The target is the fourth winged-helix domain-containing protein of elongation factor SelB, from Clostridia.

Target sequence: MLKTRILEKNCYEEAKKLIYDYIKKNGSITAAQWRDLLNTSRKYAVALLENFDSIKLTKRIDDKRVLQD

Starting binder sequence: SDKLIMVIAKSPKSAEELAELLAKAFPDFEVVSMPTEEDEPVDFKGGKTGVYAGSKASAEEMIEAIKKSKKNVFFFLNEEKEKELLKALKAR

Computed backbone of the complex, before any changes:
């Protein structure tokens, strides 16, 4: 029963800010880094990355994401 | 299950109830909910992920999107759409 896997301070807007700030500082993020940053399963982390790609916040390049500006 | 429905909604209680009903209706999917502070959900169209904007889709369209989806499904719902989808799921 994993209804709120992205938890606590992890509303959708906070997740968007978190990934934006990370990529802004580090240049890119991998799915593994994102999973660890969220402290969640890979399935949730990847699903959220797919959402961020679809809203054009991020862009997948090979095995990592960069900001889609 | 390899597929996930993510319900992004303003009301955590309604989102939790929706997740329970969706999981019952579509046992192939793992269902999760996430709160949002946005008053107007982002309006975007599906791509490779099957993404939907809740405010412009009917409950019937959302249900059809789940049935057809080979990938994860995302709903961004306002309160009206939460109620509409709840009603449609309970009618099944």
């Amino acid at each position: 029963m994993l209804k709120t896997r992205i938890l606590e301070k992890n509303c959708y807007e906070e997740a968007k800010k978190l990934i934006y700030d990370y990529i802004k500082k580090n240049g890119s993020i991998t799915a593994a880094q994102w999973r660890d940053l969220l402290n969640t399963s890979r399935k949730y982390a990847v699903a959220l990355l797919e959402n961020f790609d679809s809203i054009k916040l991020t862009k997948r390049i090979d095995d990592k994401r960069v900001l889609q500006d | 299950s390899d597929k996930l429905i993510m319900v992004i909604a303003k009301s955590p209680k309604s989102a939790e109830e929706l997740a329970e009903l969706l999981a019952k209706a579509f046992p192939d999917f793992e269902v999760v909910s996430m709160p949002t502070e946005e008053d107007e959900p982002v309006d975007f169209k599906g791509g490779k992920t099957g993404v939907y904007a809740g405010s412009k889709a009917s409950a019937e369209e959302m249900i059809e999107a789940i049935k057809k989806s080979k990938k994860n499904v995302f709903f961004f719902l306002n309160e009206e759409k939460e109620k509409e989808l709840l009603k449609a799921l309970k009618a099944r």

Every structure and every effect on binding described here is computed, and none has been measured.

## Round 1: position 38

What does Glu38→Pro do in a loop of the binder? The starting design has no reliable placement on the target, so Glu38 has no known partner.

The change is expected to hurt. The variant's placement is just as uncertain, so contacts cannot explain the result, though proline does restrict the shapes a loop can take.

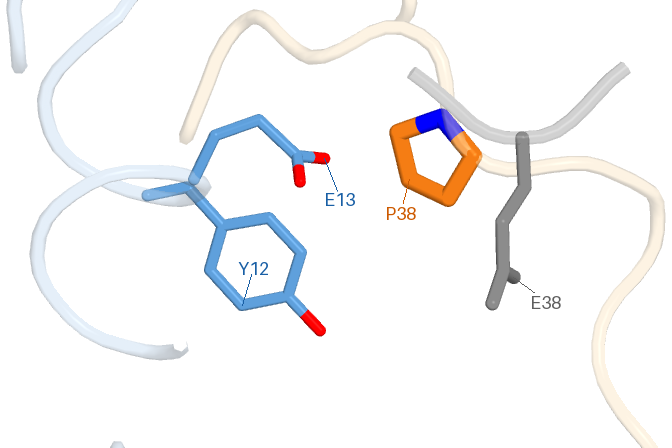
Glu38→Pro near target Tyr12 and Glu13, with the old binder laid onto the new pose; in all close-ups the old side chain is gray, the new one orange and the target's residues blue. In every panel, a dashed line is a polar contact in that particular model; the text goes by what most predictions agree on, which may be fewer bonds.

## Round 2: position 34

How does Met34→Gln fare in the binder's second strand? The running best is still the starting design, where no contact can be assigned to Met34.

Predicted affinity falls, and the binder remains without a definite site. Glutamine is close to methionine in length but polar, so the position may prefer a hydrophobic side chain.

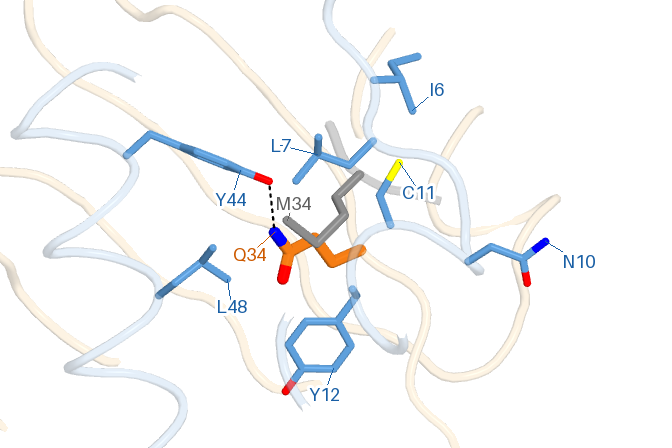
Met34→Gln with target Ile6, Leu7, Asn10, Cys11, Tyr12, Tyr44 and Leu48.

## Round 3: position 8

What follows from Ile8→Ser in the first strand? What Ile8 touches on the target, if anything, is unresolved.

This variant is expected to be a weaker binder, and no trustworthy arrangement emerges. Losing a branched hydrophobic residue that is well suited to a strand may be the cost.

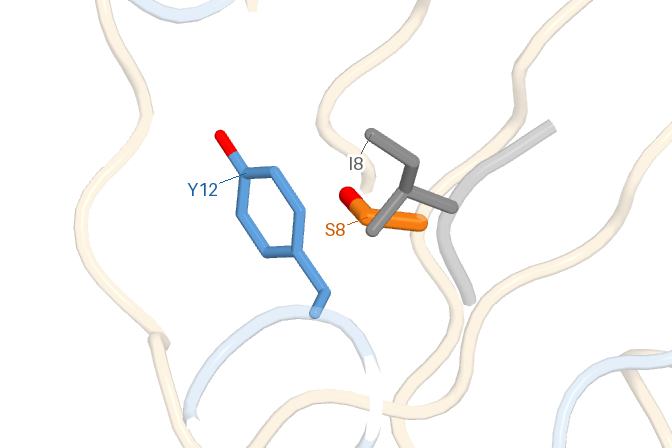
Ile8→Ser beside target Tyr12.

## Round 4: positions 8, 34 and 36

What is the joint effect of Ile8→Leu, Met34→Arg and Thr36→Ile? All lie in the binder's first two strands, without established target contacts.

Together they are predicted to diminish binding, and the complex stays ill defined. A charged residue at 34 faring poorly would agree with round 2, but no single change can be blamed.

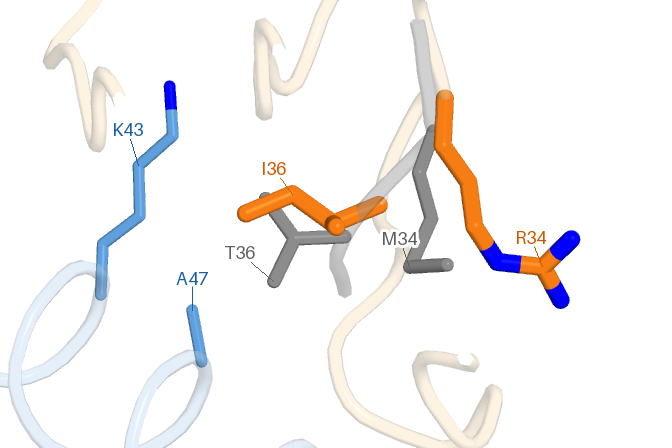
Met34→Arg and Thr36→Ile with target Lys43 and Ala47, the old binder laid onto the new pose.

## Round 5: positions 3, 33 and 72

How does the binder respond to Lys3→Thr, Ser33→Glu and Asn72→Thr? Ser33 is in the second strand and the others are in loops, none with a dependable partner on the target.

The combination is predicted to be damaging. It makes the binder more negative, but with the docking still unclear, neither charge nor any one position can be held responsible.

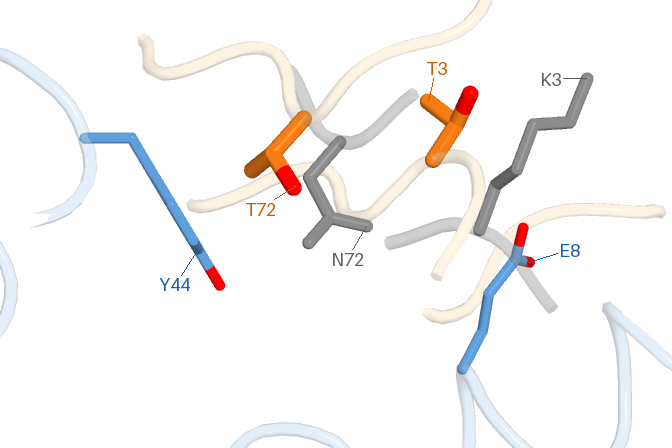
Asn72→Thr and Lys3→Thr with target Glu8 and Tyr44.

## Round 6: position 38

What happens with Glu38→Asn, which swaps an acid for a shorter, neutral amide? As before, this loop glutamate has no identifiable contact.

The change is predicted to be tolerated, with no gain and no clearer placement, so Glu38 stays. This suggests that the trouble in round 1 came from proline itself more than from the lost charge.

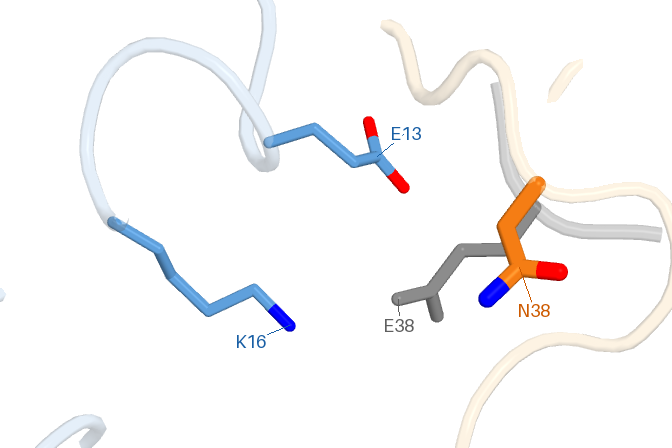
Glu38→Asn with target Glu13 and Lys16.

## Round 7: position 30

Does Glu30→Asp matter? Glu30 sits in the binder's second strand, and its relation to the target is undetermined.

Predicted affinity holds about level, and the change is not kept. Aspartate retains the charge on a shorter arm, which is apparently too little to settle the binder anywhere.

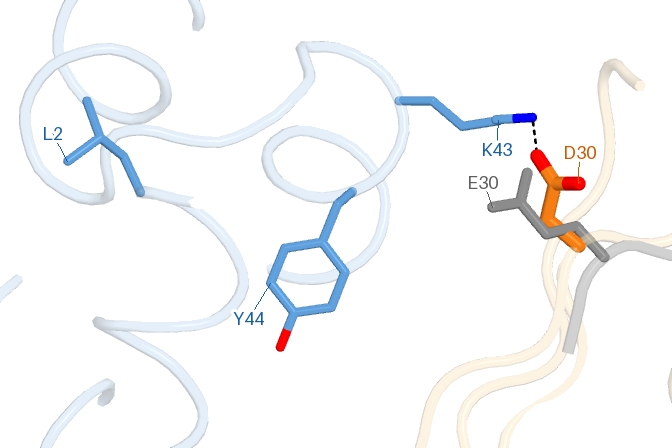
Glu30→Asp with target Leu2, Lys43 and Tyr44.

## Round 8: position 44

What comes of Phe44→Val in a binder loop? The aromatic ring has no contact that can be trusted.

This is expected neither to help nor to hurt, and the docking remains vague. The ring seems to add little to predicted binding at this stage, and the starting design is still the running best.

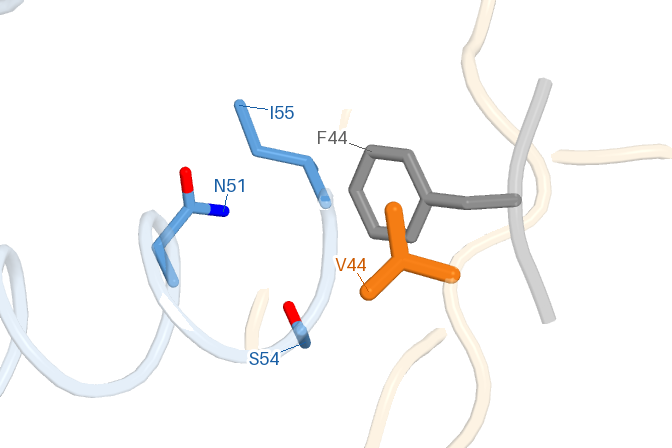
Binder Phe44→Val with target Asn51, Ser54 and Ile55.

## Round 9: position 32

How does Val32→Thr play out in the second strand? Val32 has no assignable partner on the target.

Predicted binding is essentially unchanged, so valine stays. Threonine has nearly the same branched shape, with a hydroxyl in place of a methyl, and that added polarity does not resolve the complex.

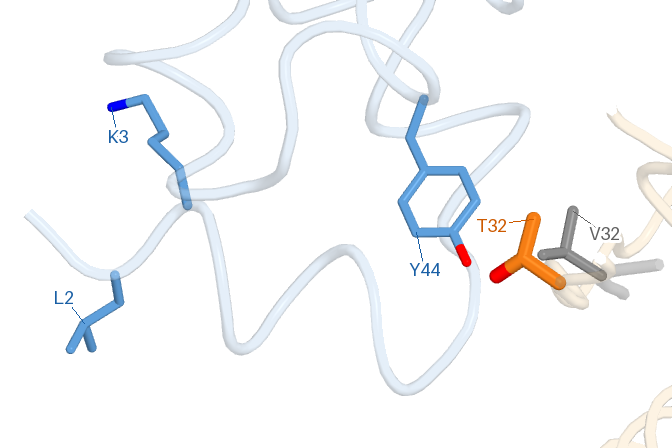
Val32→Thr with target Leu2, Lys3 and Tyr44.

## Round 10: position 32

What about Val32→Ala, which cuts the same side chain down to a methyl group? The comparison is again with the starting valine, whose contacts are unknown.

The change is predicted to boost binding, and this design becomes the running best. The binder now takes a well-defined position, with Ala32 against Tyr44 on a target helix. Since valine and threonine behave alike, size is the likely issue: a branched side chain may hold the strand too far from the tyrosine.

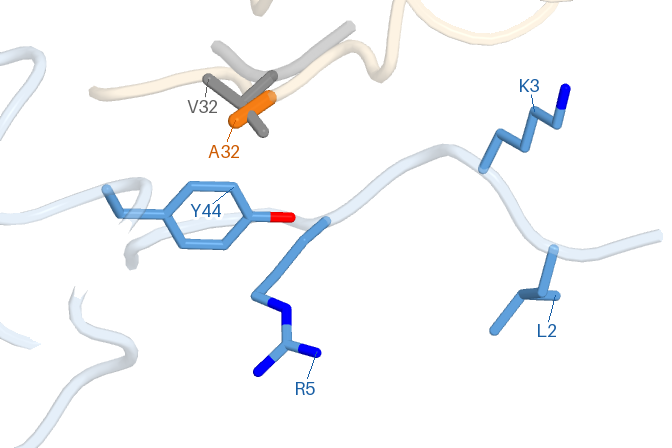
Val32→Ala with target Leu2, Lys3, Arg5 and Tyr44.

## Round 11: positions 19, 27 and 76

What do Ala19→Leu, Pro27→Met and Phe76→Arg do together? Ala19, in the binder's first helix, and Pro27, in a loop, make no lasting target contact. Phe76, in the third strand, rests against target Tyr12.

Predicted affinity falls, and the binder loses its defined position. Replacing an aromatic partner of Tyr12 with a flexible, charged side chain is a plausible cause, although the other changes could disturb the binder's own fold.

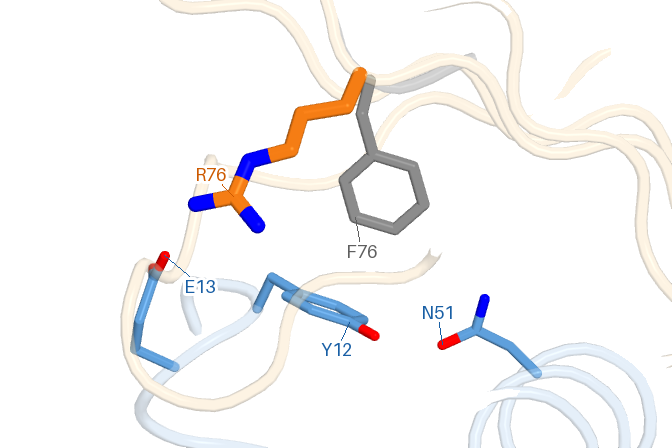
Phe76→Arg with target Tyr12, Glu13 and Asn51, the variant laid onto the earlier design's pose.

## Round 12: positions 4, 74 and 75

What is the result of Leu4→Val, Phe74→Tyr and Phe75→Leu? In the first strand, Leu4 touches target Tyr44. In the third, Phe74 lies against target Ala47 and Asn51, while Phe75 has no persistent target contact.

The variant is expected to be a stronger binder, and all three changes enter the running best. Val4 meets target Lys43 and Ala47 as well as Tyr44. Tyr74 keeps the ring's packing and adds a hydrogen bond to the backbone of Ala47, while Leu75 stays out of the interface. A closer fit along this target helix probably accounts for the gain, but the credit cannot be divided.

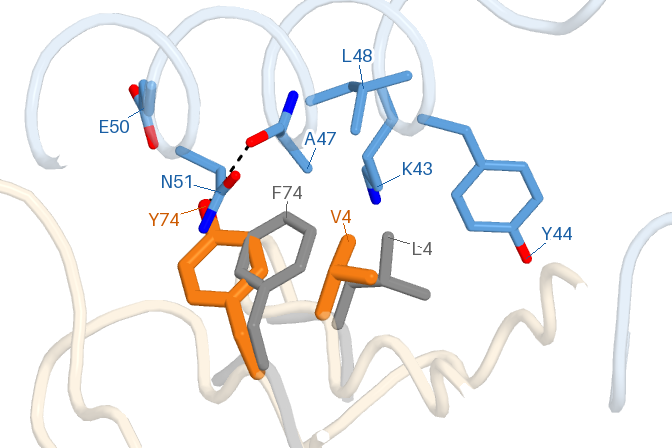
Phe74→Tyr and Leu4→Val with target Lys43, Tyr44, Ala47, Leu48, Glu50 and Asn51.

## Round 13: position 72

How much does Asn72→Asp matter? Asn72, in a binder loop, forms a hydrogen bond with target Glu50.

Predicted affinity falls sharply. Asp72 is almost the same shape, but it puts a negative charge next to Glu50 and lacks the amide that can donate a hydrogen bond. An attraction has most likely become a repulsion, and Asn72 stays.

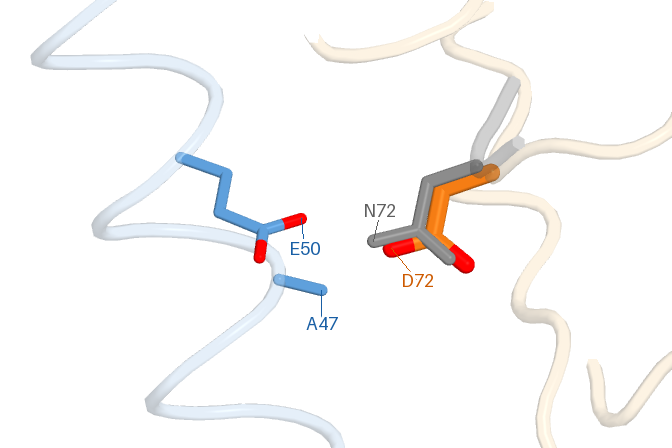
Asn72→Asp with target Ala47 and Glu50.

## Round 14: position 35

What does Pro35→Leu do in the second strand? Pro35 touches target Cys11, and its backbone forms a hydrogen bond with the backbone of target Tyr12.

The change is predicted to be advantageous and joins the running best. Leu35 keeps the backbone bond but gives up the Cys11 contact, and elsewhere binder Asp2 gains a salt bridge with target Lys43. The local contacts do not explain the gain. Removing proline's ring may let the strand adjust to the target.

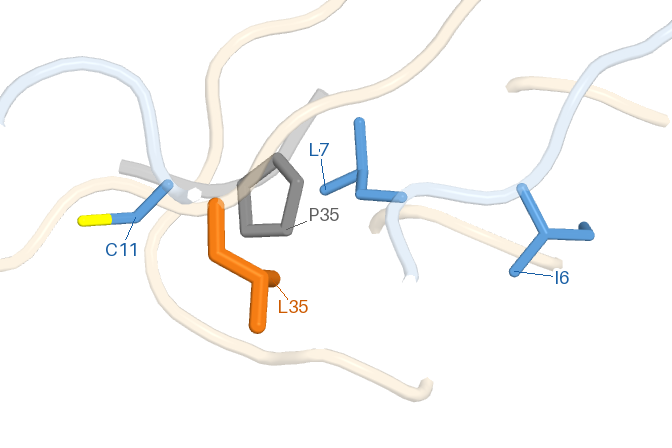
Pro35→Leu with target Ile6, Leu7 and Cys11.

## Round 15: positions 30, 35 and 38

How do Glu30→Arg, Leu35→Tyr and Glu38→Asp fare as a set? Glu30 lies against target Lys3, Lys43 and Tyr44, forming a salt bridge with Lys43 and a hydrogen bond with Tyr44. Leu35 has its backbone bond to Tyr12, and Glu38 sits near the like charge of target Glu13.

The set is expected to hurt badly, and the binder can no longer be placed reliably. Arginine would bring a long, positive side chain between target lysines, which makes it a natural suspect, but the other changes may contribute.

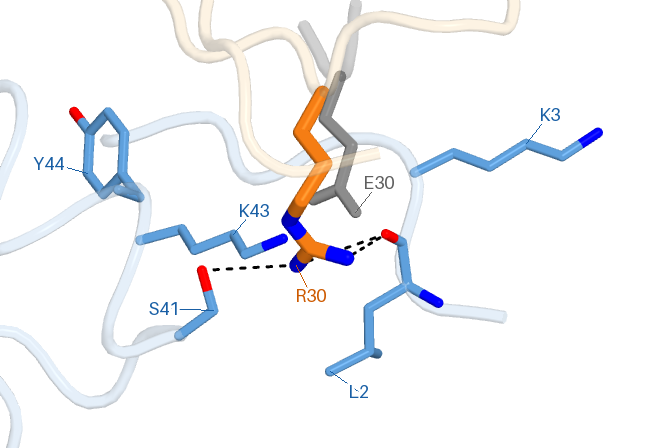
Glu30→Arg with target Leu2, Lys3, Ser41, Lys43 and Tyr44.

## Round 16: position 30

What does Glu30→Ser do on its own? Glu30 still touches target Lys3 and has its salt bridge to Lys43 and hydrogen bond to Tyr44.

Predicted affinity rises, and this design becomes the running best. Ser30 forms a hydrogen bond with Lys43 and sits against Tyr44.

The surrounding contacts also shift. Binder Met6 now touches target Ile6, binder Ser33 pairs backbone to backbone with Ile6, and the backbone of binder Val31 bonds to Tyr44 instead of Lys3. The salt bridge from binder Asp2 disappears, as does a contact between binder Glu16 and Ile6.

A small, neutral side chain may let the strand settle into a better fit that outweighs the lost salt bridges. Aspartate made no difference in round 7, but that was before the binder had a defined position.

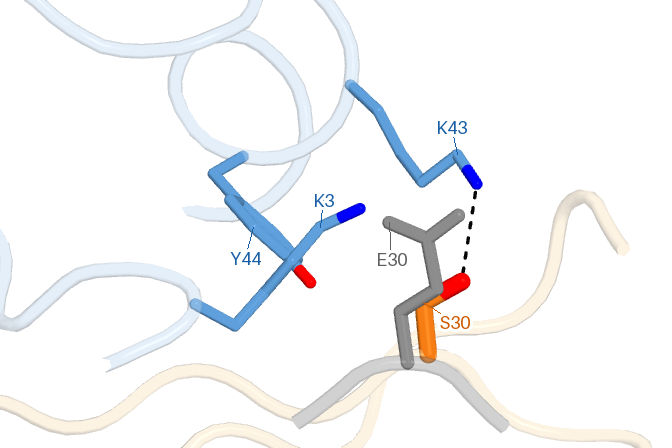
Glu30→Ser with target Lys3, Lys43 and Tyr44.

## What the target wants

The best design overall carries Leu4→Val, Glu30→Ser, Val32→Ala, Pro35→Leu, Phe74→Tyr and Phe75→Leu. It is expected to be a much stronger binder than the starting design, and its interface is modelled with confidence.

Final binder sequence: SDKVIMVIAKSPKSAEELAELLAKAFPDFSVASMLTEEDEPVDFKGGKTGVYAGSKASAEEMIEAIKKSKKNVYLFLNEEKEKELLKALKAR

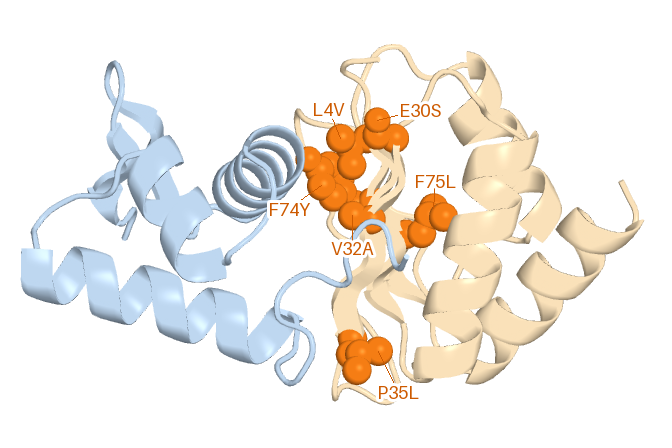
The whole final complex, with the target pale blue, the binder pale orange and the side chains that differ from the start as orange spheres.

The predictions favor a binder sheet whose second strand makes backbone hydrogen bonds with the target, from Ser33 to target Ile6 and from Leu35 to target Tyr12. Leucine is preferred to proline at 35, and in the final model it also touches target Arg5. Beside target Tyr44, small residues do best: alanine at 32, and serine at 30, where it can bond to Lys43.

Hydrophobic side chains carry much of the modelled interface. Binder Val4 and Met6 cover the target helix around Ala47, Met34 lies against target Ile6, Tyr12 and Leu48, and Ile8 and Phe76 also meet Tyr12. Among the polar contacts, Tyr74 bonds to the backbone of target Ala47, Asn72 to Glu50, Thr36 to Glu13 and Tyr52 to Ser54, though only Asn72 was tested alone.

The predictions argue against an acid at 72, branched side chains at 32, polar replacements at 8 and 34, and proline at 38. Arginine at 30 or 76 is also suspect, although each appeared only alongside other changes. Binder Glu37 and Glu38 remain near the acidic target Glu13, and whether removing those charges would raise the final design's predicted affinity is untested.